# An antibody Fv against a Bacillales primase domain protein

The target was the DNA primase/nucleoside triphosphatase C-terminal domain-containing protein from Bacillales.

Target sequence: MIEKFIEENIESDVKSFETIDDLYKRYLCFCEVNGLEALTKRMLNNRLSKLNVGVRHKRMRNYSLEYDRQGVKLLPCKY

Starting heavy and light chains, each numbered sequentially: VH: EVQLQQSGAELVKPGASVKLSCTASGFSIDETTIHWVKQRPEQGLEWIGRILPIVGLIRYDPKFQGKATITADTSSNSAYLQVSSLTSEDTAVYYCARRLPTRLYLNYWGQGTSVTVSS VL: DIQMTQTTSSLSASLGDRVTISCRASQDVDDHLNWYQQKPDGTVKLLIYYTNKLHSGVPSRFSGSGSGTDYSLTISNLEQEDVATYFCQQIEGYPMTFGGGTKLEIK

Predicted complex (target, then binder):
Amino acid sequence: MIEKFIEENIESDVKSFETIDDLYKRYLCFCEVNGLEALTKRMLNNRLSKLNVGVRHKRMRNYSLEYDRQGVKLLPCKY
Amino acid sequence: EVQLQQSGAELVKPGASVKLSCTASGFSIDETTIHWVKQRPEQGLEWIGRILPIVGLIRYDPKFQGKATITADTSSNSAYLQVSSLTSEDTAVYYCARRLPTRLYLNYWGQGTSVTVSS
Amino acid sequence: DIQMTQTTSSLSASLGDRVTISCRASQDVDDHLNWYQQKPDGTVKLLIYYTNKLHSGVPSRFSGSGSGTDYSLTISNLEQEDVATYFCQQIEGYPMTFGGGTKLEIK
């Protein structure tokens, strides 16, 4: 089902990135709509790496590390 | 300790509305789903609906669409159920319950709120 | 909607007995079947999830079994604290639905 989540919600865009938090929020919507048991945020991020959906990245923002995935964009939310 | 504390018993007249509260302690409702379940006297359990508060995603059993309204307020760590146009069929105990999105079960339940609709 | 049927509405047994409570779904629920205990004071607790997995803190004398449309809860070595109503619940489809309950009494 992770492949369906990716297909419905994520597009490649070399100029874009999405935080793992925003990806996980969308993923939770997908799981709830489809009656699915969600992966944890860590497990989702690992699975996206295995499937080559963007590239892991960390950045310093407001003196705190944030984790994102480069080269992806969330499609408009339909949930 | 994980707890869901529900508001007190209600005695209400037909045609009115009632708003029940469910306040979480020991966890944040943000990344959970909060479910509402109805139990009429000497009867089984009926799922009303649920909310995923972090994004405001709501789903109802079609039987309760228009009758029930589920909301949440993450700042007070609370969920609410409003039941409108009350009739004797709405006399019940109403439970809130938590489901973690990573699990397919309701693992903590509130103590229930008794609503009595009488003329 | 997926209908859940518990044909036995009440059941009497003696301390130390083994009882089995049945639950039938109107269609395959793919083992997404949970059991809840409601005590006489109204307190509800999860017992069993995913057909046969014990929730944390639940005594091992509770067990679940089944597949497809037919499921059971077994309580061995009955204790007084087991006086309760037991509900099955499917969470395979929306709306999630519960069985009508089986009230257990100690005679």
């Amino acid at each position: 089902m992770i492949e369906k989540f990716i297909e419905e919600n994520i597009e490649s865009d070399v100029k874009s990135f999405e935080t793992i938090d925003d990806l996980y929020k969308r993923y939770l919507c997908f799981c709830e709509v489809n009656g699915l048991e969600a992966l944890t945020k860590r497990m989702l991020n690992n699975r996206l790496s295995k499937l080559n959906v963007g590239v892991r990245h960390k950045r310093m923002r407001n003196y705190s590390l944030e984790y994102d995935r480069q080269g992806v964009k969330l499609l408009p939310c339909k949930y | 300790e994980v707890q869901l504390q529900q508001s007190g018993a209600e005695l209400v007249k037909p045609g009115a509305s009632v708003k029940l509260s469910c306040t979480a302690s020991g966890f944040s409702i943000d990344e959970t789903t909060i479910h509402w379940v109805k139990q009429r006297p000497e009867q089984g359990l009926e799922w009303i609906g649920r909310i995923l508060p972090i994004v405001g995603l709501i789903r109802y059993d079609p039987k309760f669409q228009g009758k029930a309204t589920i909301t949440a307020d993450t700042s007070s760590n609370s969920a609410y159920l409003q039941v409108s146009s009350l009739t004797s069929e709405d006399t019940a105990v109403y439970y809130c319950a938590r489901r973690l999105p990573t699990r397919l079960y309701l693992n903590y339940w509130g103590q229930g709120t008794s609503v009595t609709v009488s003329s | 909607d997926i209908q859940m049927t518990q044909t036995t509405s009440s059941l009497s047994a003696s301390l130390g007995d083994r009882v089995t409570i049945s639950c039938r779904a109107s269609q395959d629920v793919d083992d997404h079947l949970n059991w809840y205990q409601q005590k006489p004071d109204g307190t509800v607790k999860l017992l069993i999830y995913y057909t046969n997995k014990l929730h944390s803190g639940v005594p091992s004398r509770f067990s679940g079994s089944g597949s497809g449309t037919d499921y059971s809860l077994t309580i061995s070595n009955l204790e007084q604290e087991d006086v309760a109503t037991y509900f099955c619940q499917q969470i395979e489809g929306y709306p999630m639905t519960f069985g009508g309950g089986t009230k257990l009494e100690i005679k």

All structures were computed, and every change in binding reflects a model's prediction rather than a measurement.

## The CDR-H2 edge and the tip of CDR-H3

In the first step's variant, heavy I29V and V55I with light I91S, predicted recognition of the target was poorer. Heavy Val55 had rested on target Cys29, and the longer isoleucine also reached target Lys25. Heavy Thr102 picked up target Ala38, but heavy Leu57 lost target Cys29 and Tyr79, perhaps nudged aside by its larger neighbor. The other swaps lay off the interface. The starting design remained the template, the best design so far and the basis for the next step.

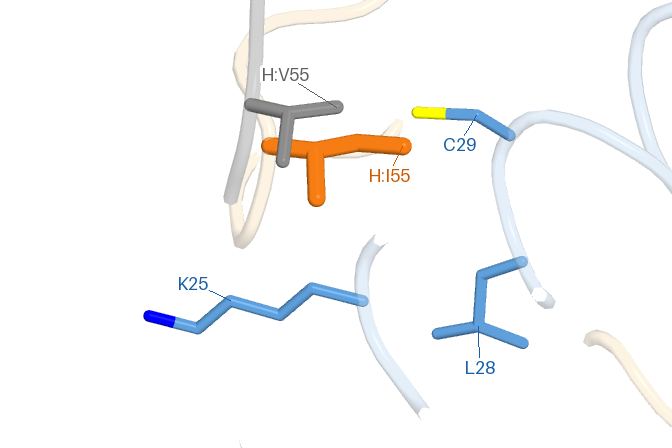
Heavy V55I beside target Lys25, Leu28 and Cys29, with the old side chain gray, the new one orange and the target's residues blue. Each close-up shows one of several predicted models, with close polar atoms joined by dashes; the text follows the consensus of the predictions, so the two can differ.

With heavy T33R, R59Q, P101Y and T102R, the binder was predicted to hold the target far less firmly. In the template, heavy Thr33 lay against target Glu32, heavy Arg59 grazed target Val33, and heavy Thr102 met target Thr40. Heavy Pro101 sat on target Leu28 and made a backbone-to-backbone hydrogen bond with target Ala38. The variant could not be placed reliably, possibly because large side chains crowded sites suited to small ones.

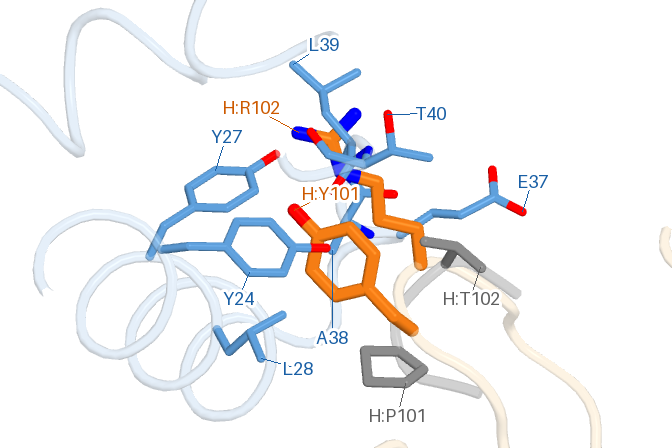
Heavy P101Y and T102R, overlaid on the template's pose near target Leu28, Ala38 and Thr40.

For heavy I54D, P101W and T102F, predicted affinity fell far below the template's, and no dependable pose emerged. Heavy Ile54 had packed against target Lys25. Aspartate could in principle pair with the lysine's charge, but offered little to its hydrocarbon stem. The aromatic rings in CDR-H3 may also have pushed the loop's backbone away from target Ala38.

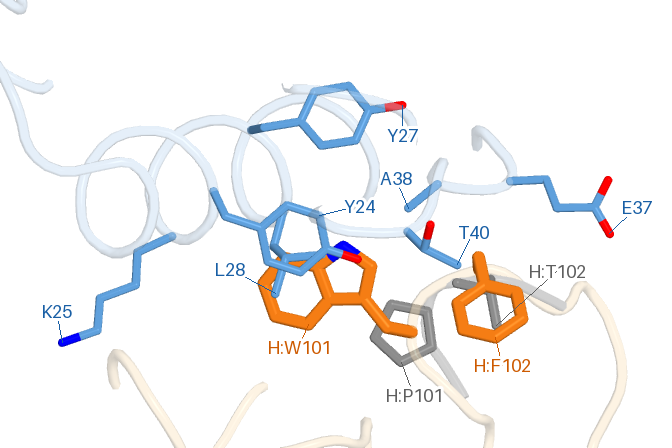
Heavy P101W and T102F, overlaid on the template's pose near target Tyr24, Leu28, Ala38 and Thr40.

## The arginines and leucines around target Glu32

Once heavy R50P, I54W, V55I and R59Q were introduced, the modelled interaction weakened sharply. Heavy Trp54 spread from target Lys25 onto Tyr24 and Leu28, heavy Ile55 covered target Lys25, Leu28 and Cys29, and heavy Gln59 settled on target Val33. However, proline could not replace the salt bridge from heavy Arg50 to target Glu32, and heavy Leu57 lost target Cys29. The added packing did not rescue the variant, and the missing charge pair was a plausible cause.

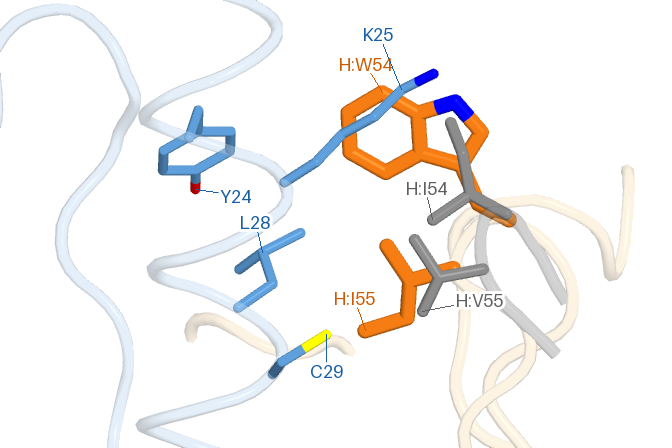
Heavy I54W and V55I beside target Tyr24, Lys25, Leu28 and Cys29.

With heavy L52E, R99P, P101Q and R103Y, the computed complex seemed much more loosely bound, its geometry unresolved. Heavy Leu52 and Pro101 had shared target Leu28, heavy Arg99 had formed a salt bridge with target Glu32, and heavy Arg103 had brushed target Glu37. The swaps brought polar groups to a greasy patch and traded positive charge for negative near an acidic surface, either of which could have been costly.

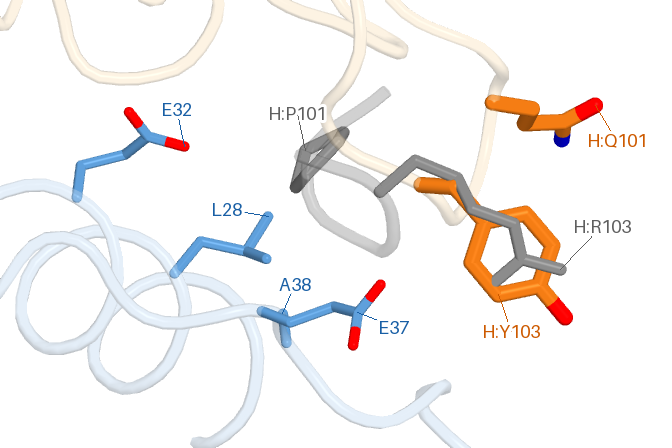
Heavy P101Q and R103Y, overlaid on the template's pose near target Leu28, Glu32, Glu37 and Ala38.

The next step combined heavy R50H, L57I and R103Y with light Y94M, and predicted binding went down steeply. No trustworthy pose remained. Target Glu32 had been engaged by the charge of heavy Arg50, the packing of heavy Leu57 and a hydrogen bond from light Tyr94 to its backbone. Histidine, shorter than arginine and mostly neutral, was probably a poor substitute, though its effect was not isolated.

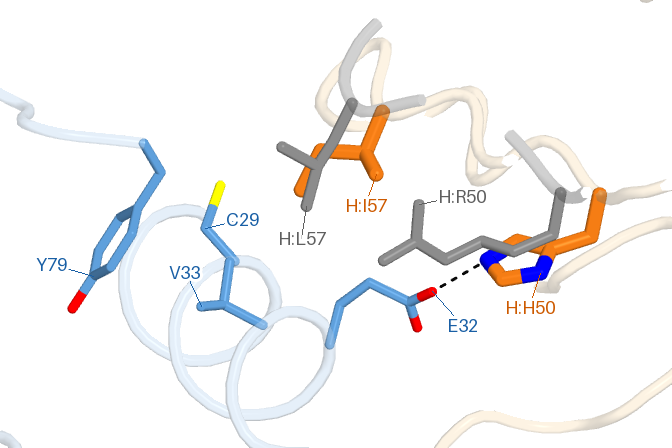
Heavy L57I and R50H near target Cys29, Glu32, Val33 and Tyr79.

In the heavy L57G, R99Y and P101M variant, predicted recognition was far poorer, and the binder's position was uncertain. Glycine removed the side chain that had spanned target Cys29, Glu32 and Tyr79, while tyrosine removed a positive partner for that same glutamate. Methionine was hydrophobic enough for target Leu28 but lacked the ring with which proline may have braced CDR-H3.

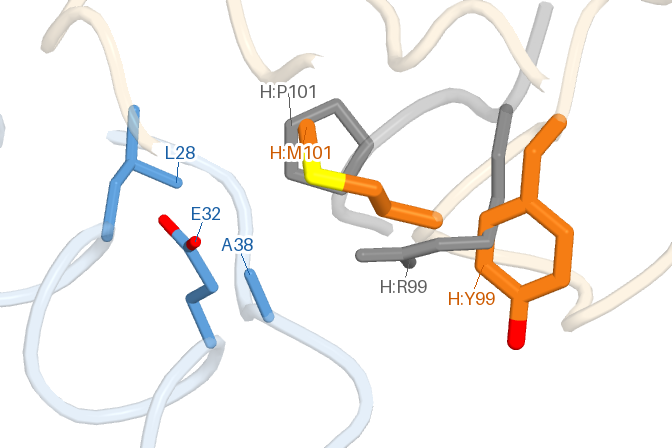
Heavy P101M and R99Y near target Leu28, Glu32 and Ala38.

With heavy L52V, L57I and R103Y plus light Y94F, the binder was expected to hold the target much less firmly. These fairly mild swaps left no convincing pose. Valine and isoleucine branch closer to the backbone than leucine, so the fit against target Leu28 and Cys29 may have depended on shape as well as hydrophobicity. The variant also lacked the charge near target Glu37 and the light-chain hydroxyl directed at target Glu32.

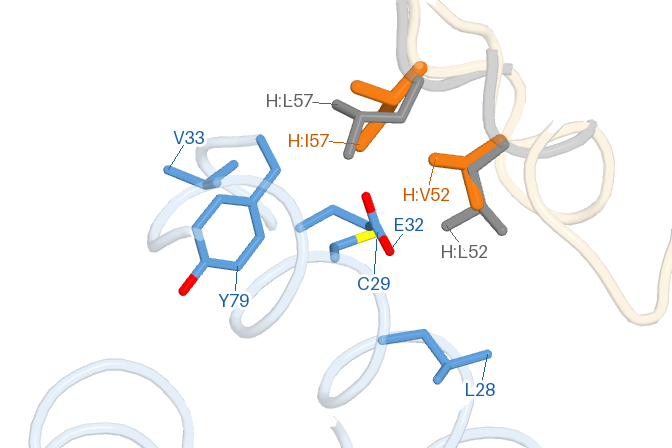
Heavy L57I and L52V, overlaid on the template's pose near target Leu28, Cys29, Glu32 and Tyr79.

For heavy R50Q, L57V and L104F, computed affinity was greatly diminished, with no settled binding geometry. Glutamine could offer target Glu32 a hydrogen bond but no charge, and valine shortened the reach toward target Tyr79. Heavy Leu104 had lain along target Glu37, where a rigid ring may have fitted badly. The starting design was still the template.

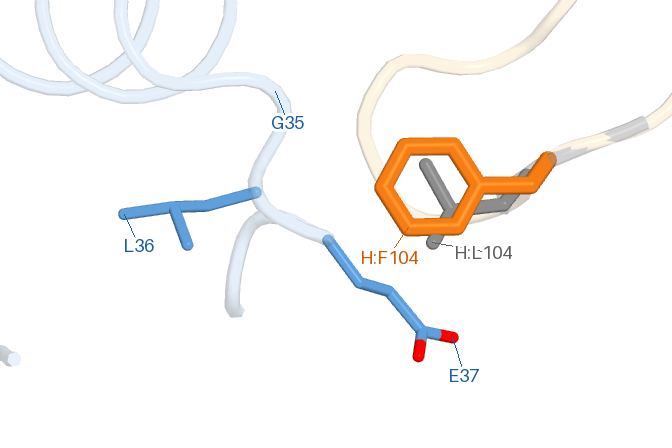
Heavy L104F beside target Gly35, Leu36 and Glu37.

## The light chain and the rim of the interface

Once heavy D30E and light E92Y and Y94P were introduced, the predicted interaction strengthened. Light Pro94 gave up the tyrosine's hydrogen bond to the backbone of target Glu32 and only skimmed target Gly35, so that bond was dispensable in this combination. Neither other position touched the target steadily, before or after. Proline may have stiffened CDR-L3, and losing light Glu92 may have eased repulsion from an acidic site, but the contacts did not explain the gain. This variant became the template.

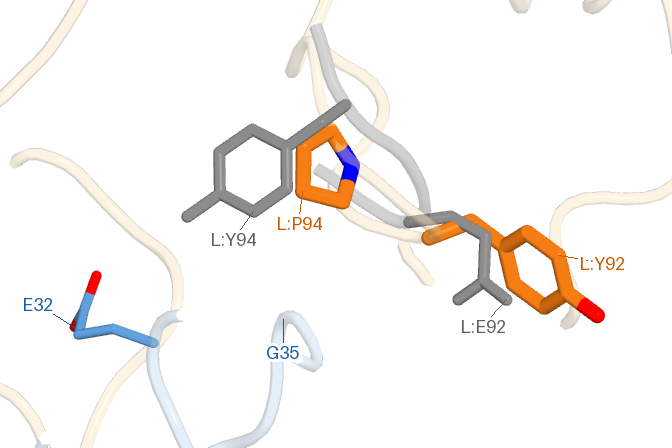
Light Y94P and E92Y, shown with target Glu32 and Gly35.

With heavy V55G, T102G and R103S, the modelled complex seemed far more loosely bound and had no reliable arrangement. In the new template, heavy Val55 lay on target Lys25 and Cys29, while heavy Thr102 and Arg103 only brushed the target loop from Glu37 to Thr40. Trimming these side chains removed packing, and the glycines may have left both heavy-chain loops too flexible.

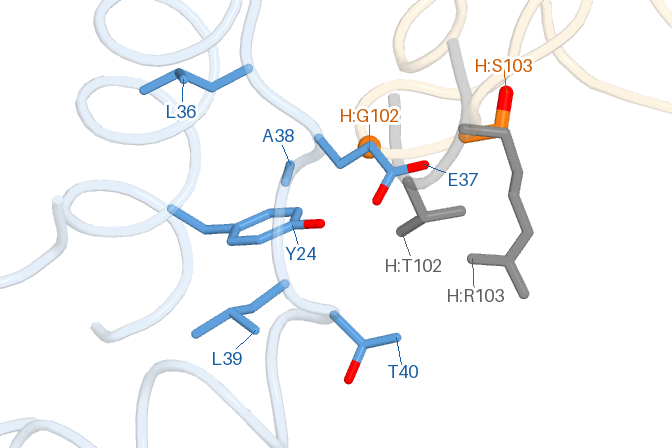
Heavy T102G and R103S, overlaid on the template's pose near target Glu37, Ala38, Leu39 and Thr40.

Heavy I54L and R59G came next, together with light V29I and H55F, and predicted binding went up. Heavy Leu54 packed on target Lys25 as isoleucine had, while heavy Gly59 dropped the faint touch on target Val33. The light swaps made no steady contact. Heavy Leu57 lost target Cys29, showing that this loss alone need not spoil a design. Subtle changes in loop shape may have helped, though no single swap could be credited. All four were carried into the template.

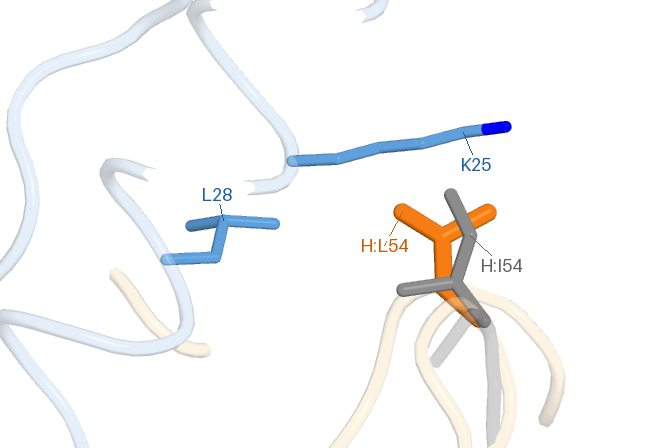
Heavy I54L beside target Lys25 and Leu28.

In the variant with heavy L54W, V55Y, R103E and L104R, predicted recognition was much poorer, and the pose became doubtful. Large aromatics replaced the compact side chains on target Lys25 and Cys29, possibly overfilling that edge. Near target Glu37, an arginine replaced the packing leucine and might have supplied a salt bridge, but the adjacent new glutamate brought a like charge.

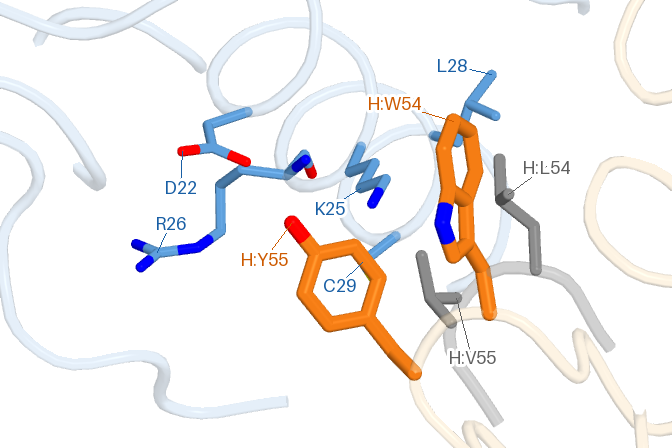
Heavy V55Y and L54W near target Lys25, Arg26, Leu28 and Cys29.

With heavy T32N and G59R plus light P95L, the binder was predicted to hold the target far less firmly. None of these positions had steady target contact in either form. Yet light Tyr50 lost its packing on target Glu37, and light Pro94 and Met96 both left target Gly35. Since earlier templates had carried heavy Arg59, a reasonable suspicion was that light Pro95 had been holding CDR-L3 in shape for its neighbors.

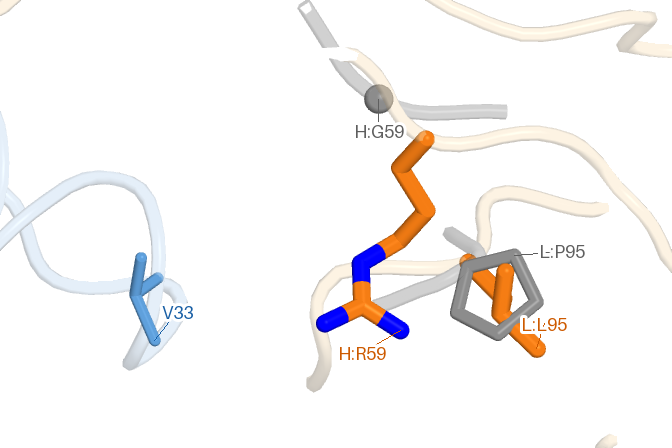
Heavy G59R and light P95L, shown with target Val33.

## The heavy chain against the target's helix and adjoining loop

For heavy L54I, V55I, T102V and L104D, expected affinity dropped far below the template's, and the binder could not be positioned with confidence. The first three swaps were modest changes beside target Lys25, Cys29 and Thr40, and one simply restored the starting isoleucine. Aspartate was the harshest change, putting a negative charge where leucine had packed on target Glu37, so repulsion may have contributed.

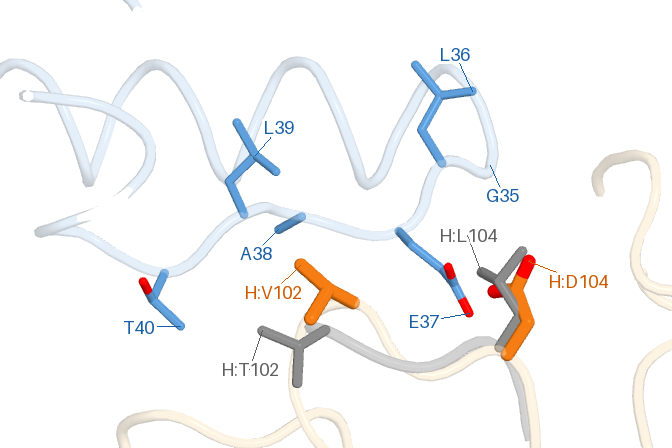
Heavy T102V and L104D, overlaid on the template's pose near target Leu36, Glu37, Ala38 and Thr40.

Once heavy T33H, L57N and L104H were introduced, the computed interaction weakened greatly, leaving no credible pose. Histidine added bulk where heavy Thr33 had fitted against target Glu32. The other swaps put polar groups in place of the leucines on target Glu32, Tyr79 and Glu37. Even these glutamates seemed to favor nonpolar cover along their stems.

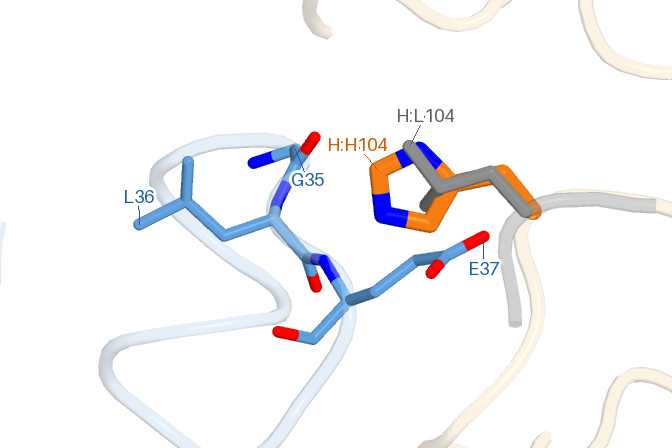
Heavy L104H beside target Gly35, Leu36 and Glu37.

With heavy R50H, L52F and V55D, the predicted complex seemed much more loosely bound, and its structure was uncertain. The swaps took away the arginine paired with target Glu32, enlarged the side chain on target Leu28, and put a carboxylate where valine had covered target Lys25 and Cys29. Lost charge pairing, crowding and the cost of burying an acid were all plausible causes.

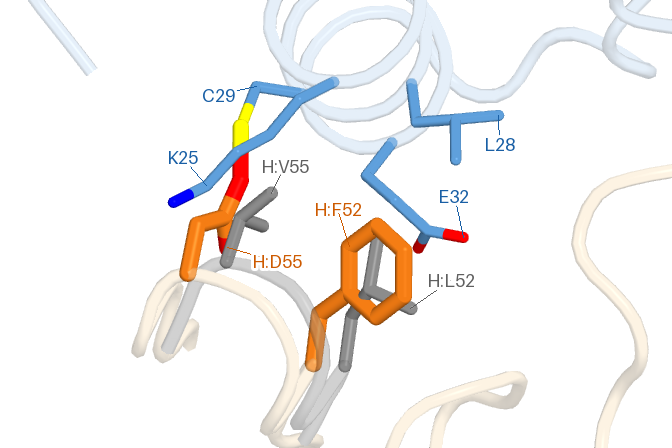
Heavy V55D and L52F near target Lys25, Leu28, Cys29 and Glu32.

Heavy L52P, L54F and L104Q were then combined, and predicted binding went down sharply, with no well-defined pose. Each swap replaced a leucine, resting on target Leu28, Lys25 and Glu37 respectively. Proline may have bent CDR-H2, phenylalanine added rigid bulk, and glutamine offered less nonpolar surface. The template was kept.

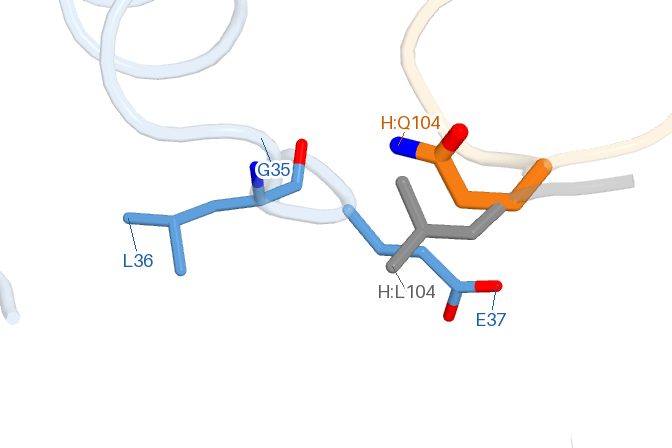
Heavy L104Q beside target Gly35, Leu36 and Glu37.

## The whole complex

The best design carried heavy D30E, I54L and R59G with light V29I, H55F, E92Y and Y94P. It was predicted to bind far better than the start, with a confidently modelled interface.

Final sequences: VH: EVQLQQSGAELVKPGASVKLSCTASGFSIEETTIHWVKQRPEQGLEWIGRILPLVGLIGYDPKFQGKATITADTSSNSAYLQVSSLTSEDTAVYYCARRLPTRLYLNYWGQGTSVTVSS VL: DIQMTQTTSSLSASLGDRVTISCRASQDIDDHLNWYQQKPDGTVKLLIYYTNKLFSGVPSRFSGSGSGTDYSLTISNLEQEDVATYFCQQIYGPPMTFGGGTKLEIK

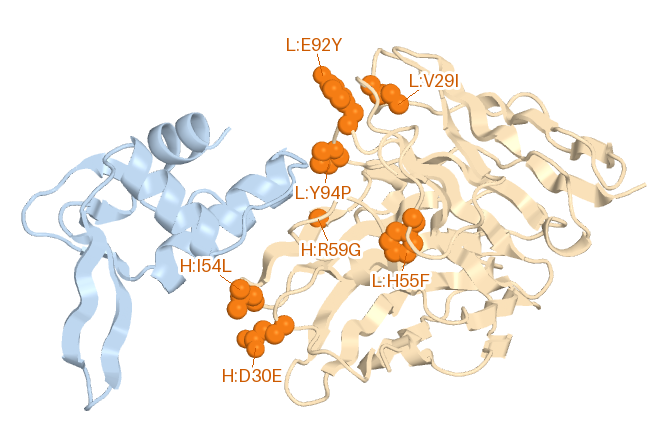
The final complex, with the target pale blue, the binder pale orange and the side chains that differ from the start as orange spheres.

## What this target wants

The predictions favored positive charge at target Glu32, supplied by heavy Arg50 and Arg99, with the small heavy Thr33 alongside. Along the same target helix they favored aliphatic side chains of moderate size: heavy Leu52 on Leu28, Leu54 on Lys25, Val55 on Lys25 and Cys29, and Leu57 on Glu32 and the terminal Tyr79.

At the adjoining target loop, the preferred design kept heavy Pro101, bonded through its backbone to target Ala38 while also covering target Leu28. Heavy Leu104 and light Tyr50 packed on target Glu37. Light Pro94 lay against target Asn34 and Gly35, and light Met96 against Gly35, with light Pro95 probably supporting both.

The predictions argued against removing either salt-bridging arginine, replacing heavy Pro101 or light Pro95, or putting aromatic, polar or acidic groups at the heavy chain's aliphatic positions. Even near-equivalents at heavy 52, 55 and 57 appeared only in poorer variants. Because every step combined swaps, these were patterns rather than isolated effects. Both predicted gains left the heavy chain's core intact and came with changes at the rim and in the light chain.